Side-chain changes in a minibinder against a FeoA-like domain

The target was a ferrous iron transporter FeoA-like domain-containing protein from Bacteroidota, or possibly one domain of it: MERLKLSNVANGQLVVVHAIEASDLRVKLLEMGLVEGKQLRVLYRAPFGDPMAIDVEGYVLSLRKDEAVLVDVEMQDVAQ

The starting design was this 92-residue minibinder: GVKETIEILKGKSVKEAFKILKEYIRNELPLKPAHRAKLLRILEEHAEFFVNIEEHQAKSKKATPDFREHFRENMKTVLDWIADEILRLMAQ

The two are predicted to dock like this:
């Protein structure tokens, strides 16, 4: 089972939120729906790779790299 | 200058800010032609990124004031990054 930071997930990949690291941003990220067990899909990135667009079960958010590095995820497609 | 212009754009809508910035890059900045073309491509892609997200969020009933504030923060951060790239290319 592979754990990554959301910031390092390739475009198009499905992942599941494992945890959000402690920070002043934790509450905001949880309120945007990035809770343990949530399925995310990385959609695309702006030209410099930051920010990124993610689909959170039907709602699209932008995340800055300094936000996405706080989100620990597990790869969904490993179980094929 | 560039920094002052970018600070003003932070108060504008996505569409208006990128429209003004495109005209600024085209008409007012001393850039080599290849650098101007590069900046205009980057600008178009950033504008498309934010417009696409804004359109998806407008269709969703899940949007909250916190989501809108977060979207604006991300736009402002990107405008600062574009200002830095403009200044870097102008120095070359």
């Amino acid at each position: 089972m592979e754990r990554l930071k959301l910031s390092n997930v390739a475009n198009g990949q499905l992942v599941v939120v494992h945890a959000i690291e402690a920070s002043d941003l934790r509450v905001k990220l949880l309120e945007m729906g990035l809770v343990e067990g949530k399925q995310l899909r990385v959609l695309y990135r702006a030209p410099f790779g930051d920010p990124m667009a993610i689909d959170v079960e039907g709602y699209v958010l932008s995340l800055r790299k300094d936000e996405a590095v706080l989100v620990d995820v597990e790869m969904q497609d490993v179980a094929q | 200058g560039v920094k002052e212009t970018i600070e003003i754009l932070k108060g504008k809508s996505v569409k208006e800010a990128f429209k003004i910035l495109k005209e600024y890059i085209r008409n007012e900045l001393p850039l080599k032609p290849a650098h101007r073309a590069k900046l205009l491509r980057i600008l178009e892609e950033h504008a498309e990124f934010f417009v696409n997200i804004e359109e998806h969020q407008a269709k969703s009933k899940k949007a909250t004031p916190d989501f809108r504030e977060h979207f604006r923060e991300n736009m402002k951060t990107v405008l600062d990054w574009i200002a830095d790239e403009i200044l870097r290319l102008m120095a070359q």

A structure prediction model, and no laboratory experiment, supplied every structure and every effect on binding described here.

The site centred on the target's strands, including residues Y59 to L63. They were flanked by a loop carrying P47, F48, D50 and P51, and by a helix carrying K28, E31 and M32. The binder addressed this surface mainly with its helices 3 and 4. Each step below put one or two mutations into the parent, meaning the best design so far, and was judged against it.

1. With H to V at position 46 and H to L at position 70 in the sequence, predicted affinity was lower, and the starting design remained the parent. Binder H46 had rested on target P47, while binder H70 had hydrogen-bonded to the target's E67 and S62 backbone. Leucine cannot make those bonds, which may have mattered, but the variant could not be placed reliably and the two mutations could not be judged separately.

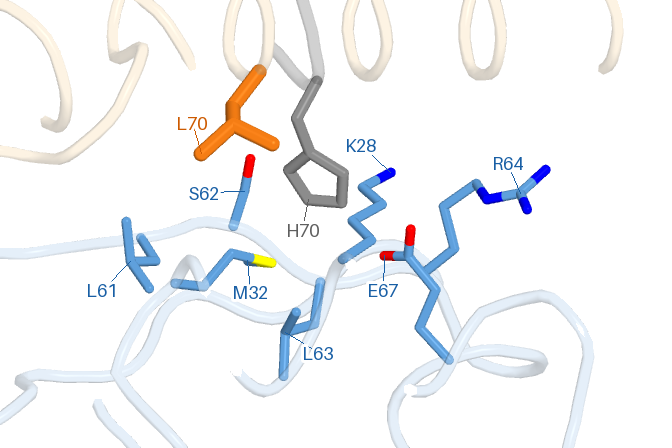
H to L at position 70, with the old side chain gray, the new one orange and target residues, including K28, S62 and E67, blue. Dashes in these pictures mark polar contacts in a single prediction; a bond that most other predictions lack is treated as absent in the text.

2. F to V at position 67, in helix 4, was predicted to favor binding, and this variant became the parent. The phenylalanine had lain against target M32, Y59 and L61, and valine kept M32 and Y59. Losing a contact hardly explained a gain, though the ring may have been too bulky for this patch.

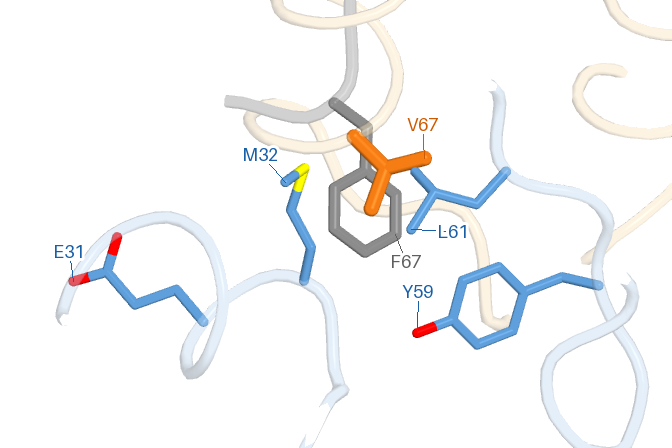
F to V at position 67, beside target M32, Y59 and L61.

3. For modelled binding, H to Y at position 70 with V to S at position 78 was detrimental, and neither was kept. Tyrosine retained the hydrogen bond to target E67 and reached L61 and L63, but gave up the bond to the S62 backbone. Serine only grazed target P51, where valine had made a nonpolar contact, and binder N74 lost its hydrogen bond to target R64. Either mutation could have been responsible.

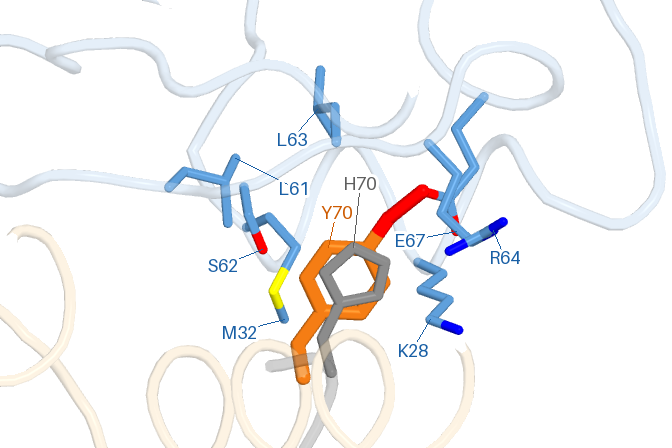
H to Y at position 70, among target K28, M32, L61, S62, L63 and E67.

4. Under E to K at position 73, computed affinity moved downward, so the parent stood. The glutamate on helix 4 had formed a salt bridge with target K28, whereas lysine merely brushed target R64. A positive charge was probably a poor match for those basic neighbours.

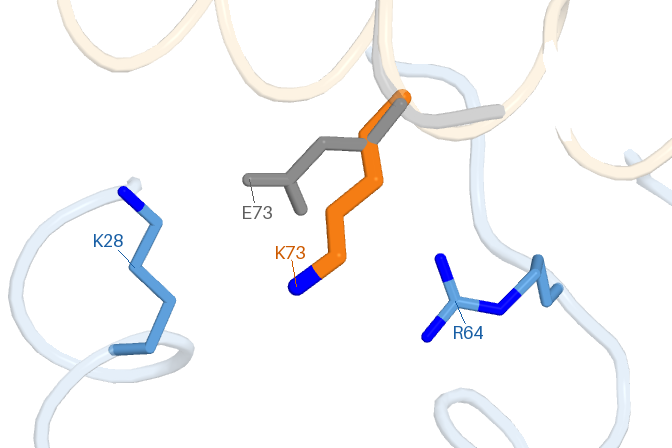
E to K at position 73, with target K28 and R64.

5. This step evaluated F to N at position 49 with N to L at position 74. The variant was predicted to bind far more weakly than the parent and was dropped. Binder F49 had nestled among target Y44, R45, A46, P51, M52, A53 and S62, and binder N74 had hydrogen-bonded to target S62 and R64. No dependable pose emerged, but removing both a broad aromatic contact and a polar anchor was a plausible cause.

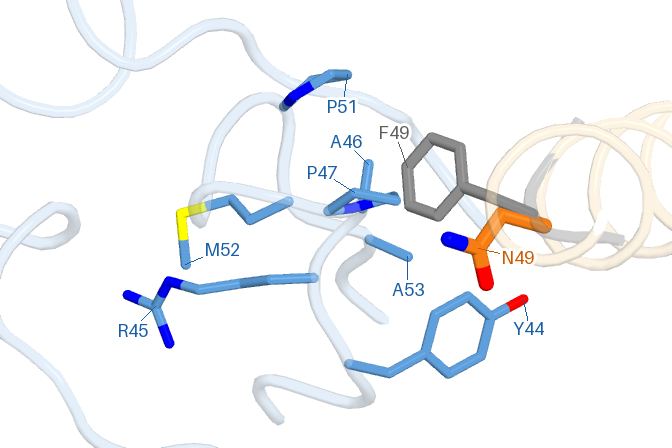
F to N at position 49, with the variant laid onto the earlier design's pose, near target Y44, R45, A46 and P51.

6. Once L to A at position 43 and D to L at position 66 were in place, expected affinity was higher, and both were carried forward. Position 43 had no consistent contact with the target before or after. At position 66, aspartate had sat close to the similarly charged target E31, while leucine lay against E31 and M32. Trading repulsion for nonpolar contact was the likelier explanation, although it was never tested alone.

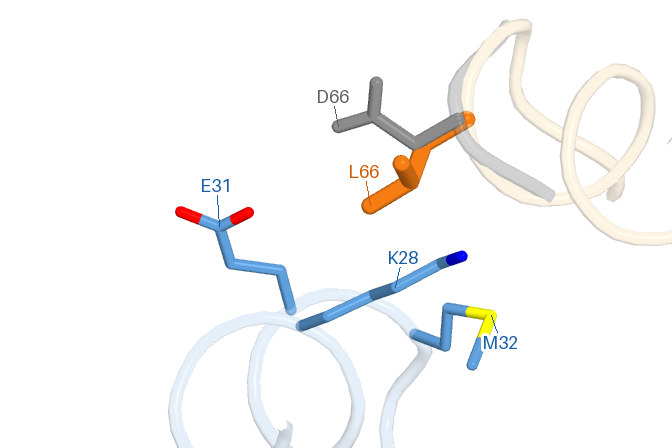
D to L at position 66, facing target K28, E31 and M32.

7. H to S at position 46, in helix 3, strongly favored binding in the prediction, giving a new parent. Both side chains touched target P47. The differences lay elsewhere: binder W81 and I82 now met target F48, while binder V67 left target Y59. The smaller residue perhaps let the target's loop settle closer to helix 4.

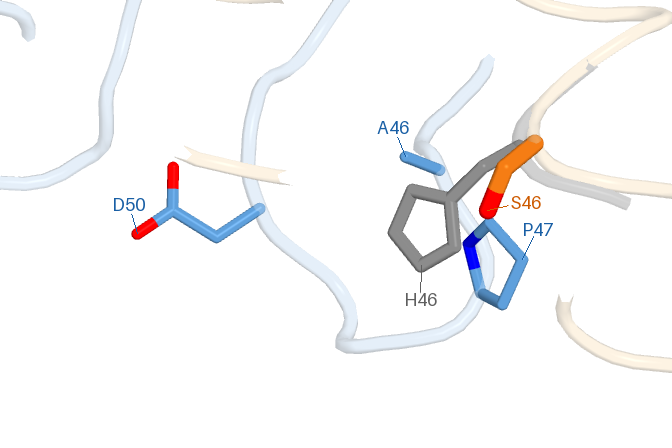
H to S at position 46, next to target A46, P47 and D50.

8. For predicted binding, S to W at position 46 with F to W at position 49 was highly detrimental, and the parent was retained. Binder W49 kept the phenylalanine's partners, and W46 spread onto target A46 and P51. Some contacts appeared elsewhere, but binder E45, I53 and N74 no longer rested against target P47, S62 and R64, respectively. The large rings may have crowded the interface, with the share of each unknown.

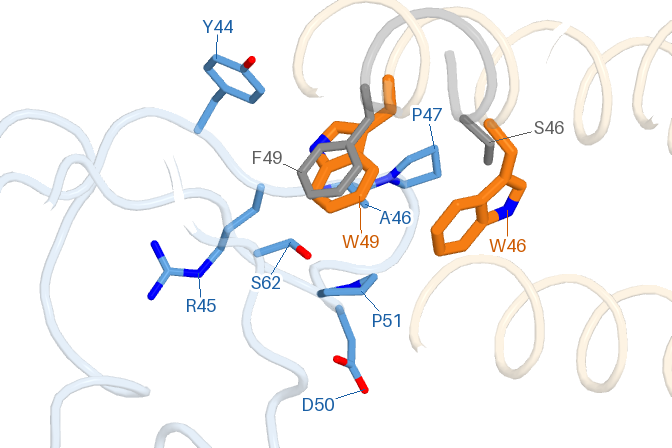
F to W at position 49 and S to W at position 46, with target Y44, A46, P47 and P51.

9. Under Q to N at position 57 and F to N at position 71, modelled affinity moved upward, and the pair joined the parent. Binder N57 kept the hydrogen bond to the backbone of target V60 and also leaned on that residue. Binder F71 had scarcely reached target S62, but N71 bonded to its side chain and to the backbones of V60 and S62. An amide can both donate and accept hydrogen bonds, which probably suited this exposed strand, though the step did not separate the mutations.

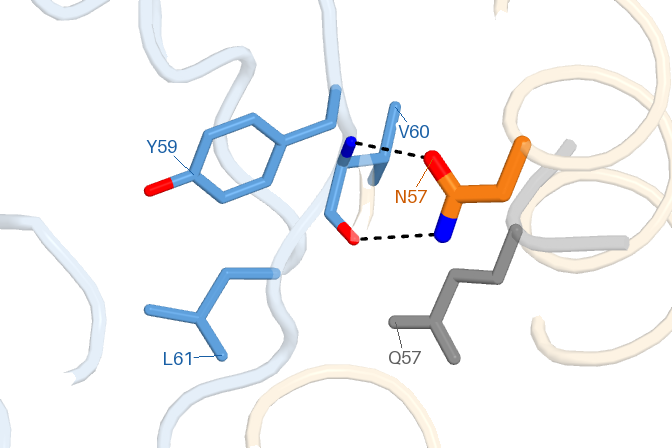
Q to N at position 57, alongside target Y59, V60 and L61.

10. Next came W to M at position 81, in helix 4. This binder was predicted to bind about as strongly as the parent and did not replace it. Methionine covered target F48 and D50 as tryptophan had, suggesting that the ring was dispensable. Binder E85 gained contact with target F48, while binder E73 lost its salt bridge.

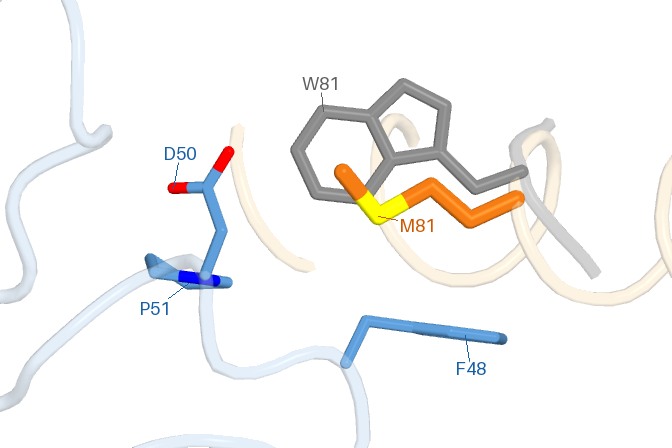
W to M at position 81, by target F48, D50 and P51.

11. With K to R at position 62, in the binder's loop, computed affinity was essentially unchanged, so lysine stayed. Arginine kept the contacts with target G58 and Y59 and added a hydrogen bond to the backbone of target E57. The salt bridge from binder E73 disappeared again, possibly offsetting that addition.

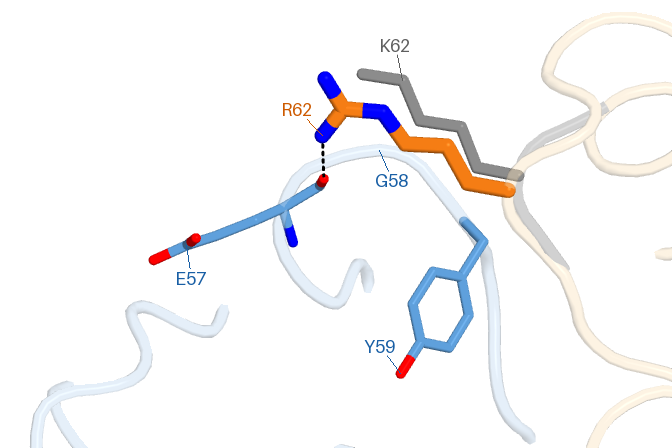
K to R at position 62, with target E57, G58 and Y59.

12. I to T at position 42, in helix 3, had a roughly neutral influence on predicted binding and was not adopted. Isoleucine had touched target F48, and threonine touched neighbouring P47 instead. This position seemed to tolerate a smaller, more polar side chain.

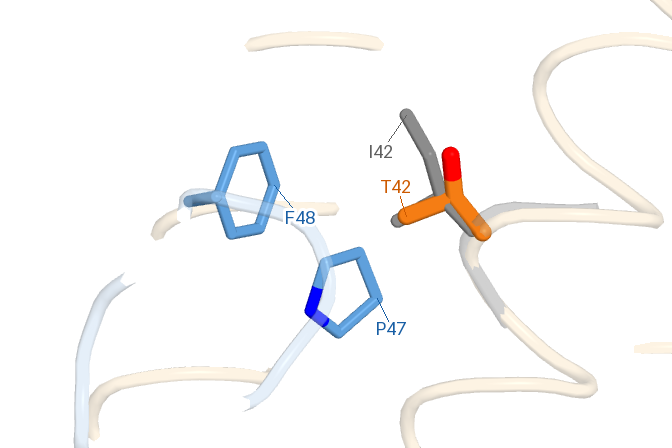
I to T at position 42, near target P47 and F48.

13. For computed binding, N to Y at position 71 with I to A at position 82 was severely detrimental, and both were discarded. Tyrosine lost the asparagine's hydrogen bonds to target V60 and S62, and alanine hardly reached target F48, which isoleucine had covered. Contacts from the binder's loop also shifted. The result fitted a preference for an amide at position 71, but the shortened side chain at 82 could have contributed too.

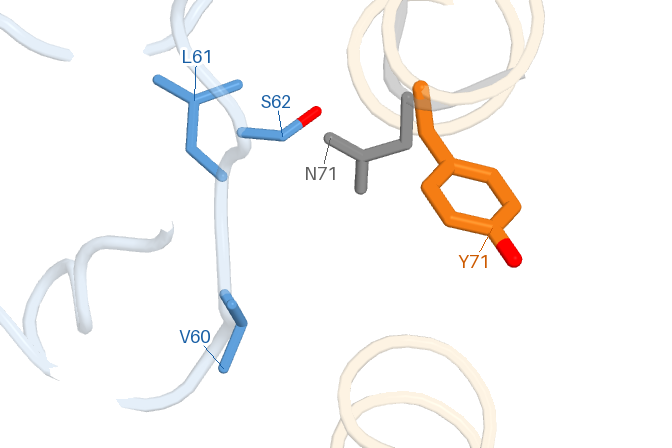
N to Y at position 71, opposite target V60, L61 and S62.

14. Under N to M at position 57, predicted affinity fell, and the parent kept its asparagine. Methionine lay against target Y59 and V60 but lacked the hydrogen bond to the V60 backbone that both glutamine and asparagine had made. That bond was apparently worth more than the added nonpolar contact.

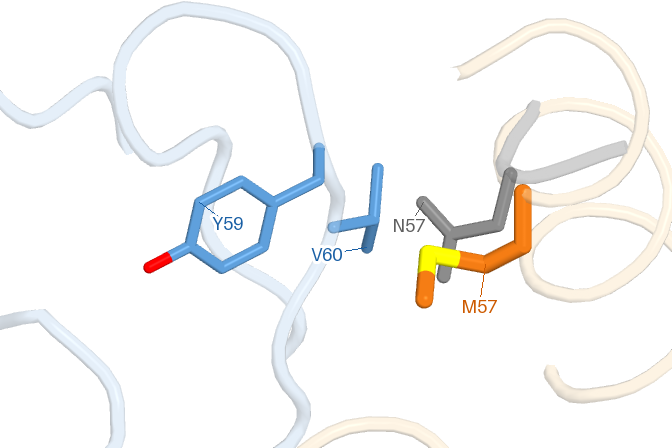
N to M at position 57, beside target Y59 and V60.

15. This step paired H to Q at position 70 with W to K at position 81. Modelled binding was about as strong as for the parent, which stayed in place. Glutamine kept the hydrogen bond to target E67 and exchanged the one to K28 for one to the S62 backbone. Lysine still touched target F48 and formed a salt bridge with D50, while binder E73 lost its own. Both replacements seemed chemically compatible, although opposing effects could have cancelled.

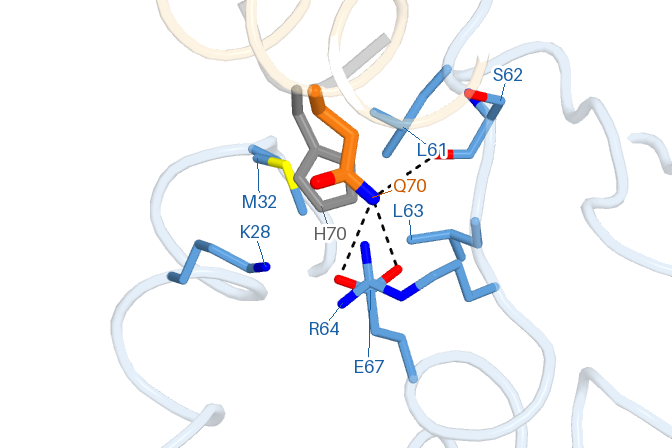
H to Q at position 70, among target K28, M32, L61, S62 and E67.

16. Once I to V at position 42 and S to T at position 60 were introduced, expected affinity was about the same, and neither was carried forward. Valine touched target P47 and F48, and threonine preserved the serine's hydrogen bond to the backbone of target G58. Binder S46, W81 and I82 lost contacts with the target's loop, and why that cost so little was unclear.

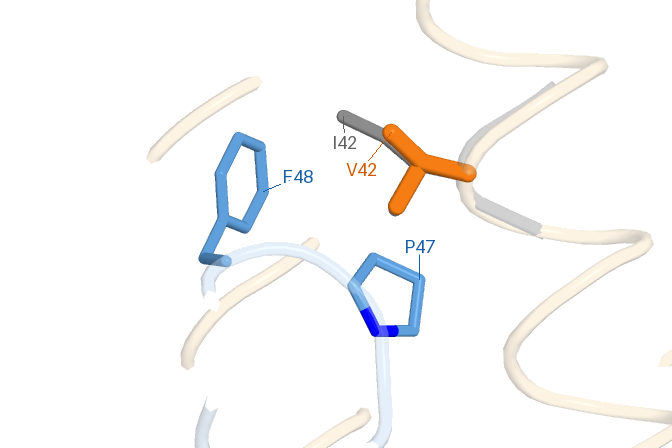
I to V at position 42, with target P47 and F48.

17. I to F at position 53 with W to T at position 81 was predicted to disfavor binding, leaving the parent as it was. Phenylalanine kept target A53 and V60 and added S62, while threonine kept target F48 but lost D50. Binder V67 also came away from target L61. Extra bulk over the strands, a shorter reach at position 81, or both may have been to blame.

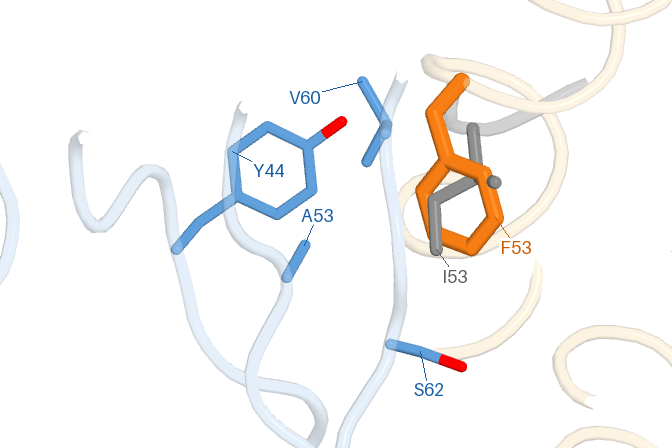
I to F at position 53, with target Y44, A53, V60 and S62.

18. I to Y at position 53 was evaluated alone. This binder was predicted to bind far more weakly than the parent and was set aside. Isoleucine had sat against target A53 and V60, but tyrosine kept only V60, and binder H70 lost contact with target L61. Together with the phenylalanine variant, this suggested too little room for an aromatic ring.

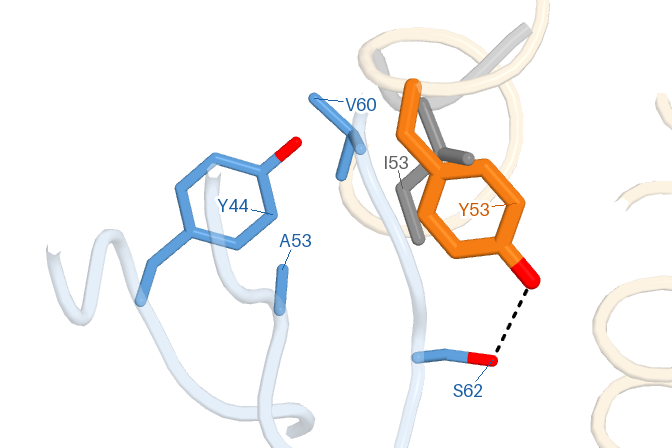
I to Y at position 53, near target Y44, A53, V60 and S62.

The best design overall was the parent from step 9, which was predicted to bind far better than the start. It carried A43, S46, N57, L66, V67 and N71 as its changed residues: GVKETIEILKGKSVKEAFKILKEYIRNELPLKPAHRAKLLRIAEESAEFFVNIEEHNAKSKKATPLVREHNRENMKTVLDWIADEILRLMAQ

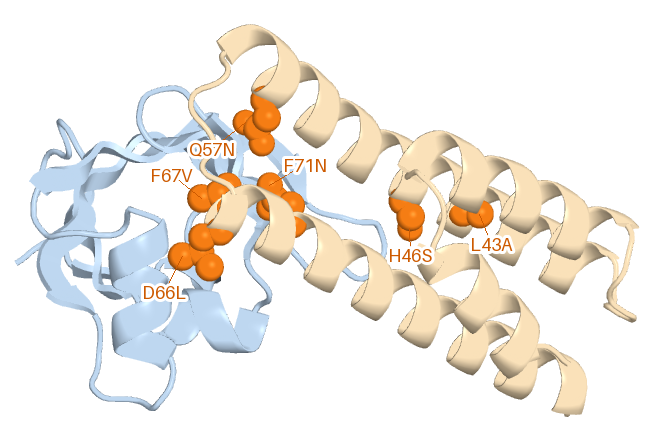
The whole final complex, with the target pale blue, the binder pale orange and the side chains that differ from the start as orange spheres.

So what did this target want? Along its V60 to R64 stretch, the predictions favored hydrogen-bonding amides, with asparagine at binder positions 57, 71 and 74. Beside them they favored binder F49 as the broad aromatic contact and isoleucine at 53. Toward the target's helix, they preferred leucine at binder position 66, a compact valine at 67, histidine or perhaps glutamine at 70, and glutamate at 73. Against the P47 to P51 loop of the target, they favored a small serine at binder position 46, probably helped by nonpolar side chains at 78 and 82. Binder positions 42, 60, 62 and 81 accepted some variation.

The predictions argued against bulk at binder position 46, aromatic rings at 53, 67 and probably 71, like charges facing target K28 or E31, and trading hydrogen bonds to the strand for nonpolar surface. That advice was firmest at binder positions 46, 53, 57, 67 and 73, where single mutations changed the predicted outcome, and more tentative where mutations came in pairs.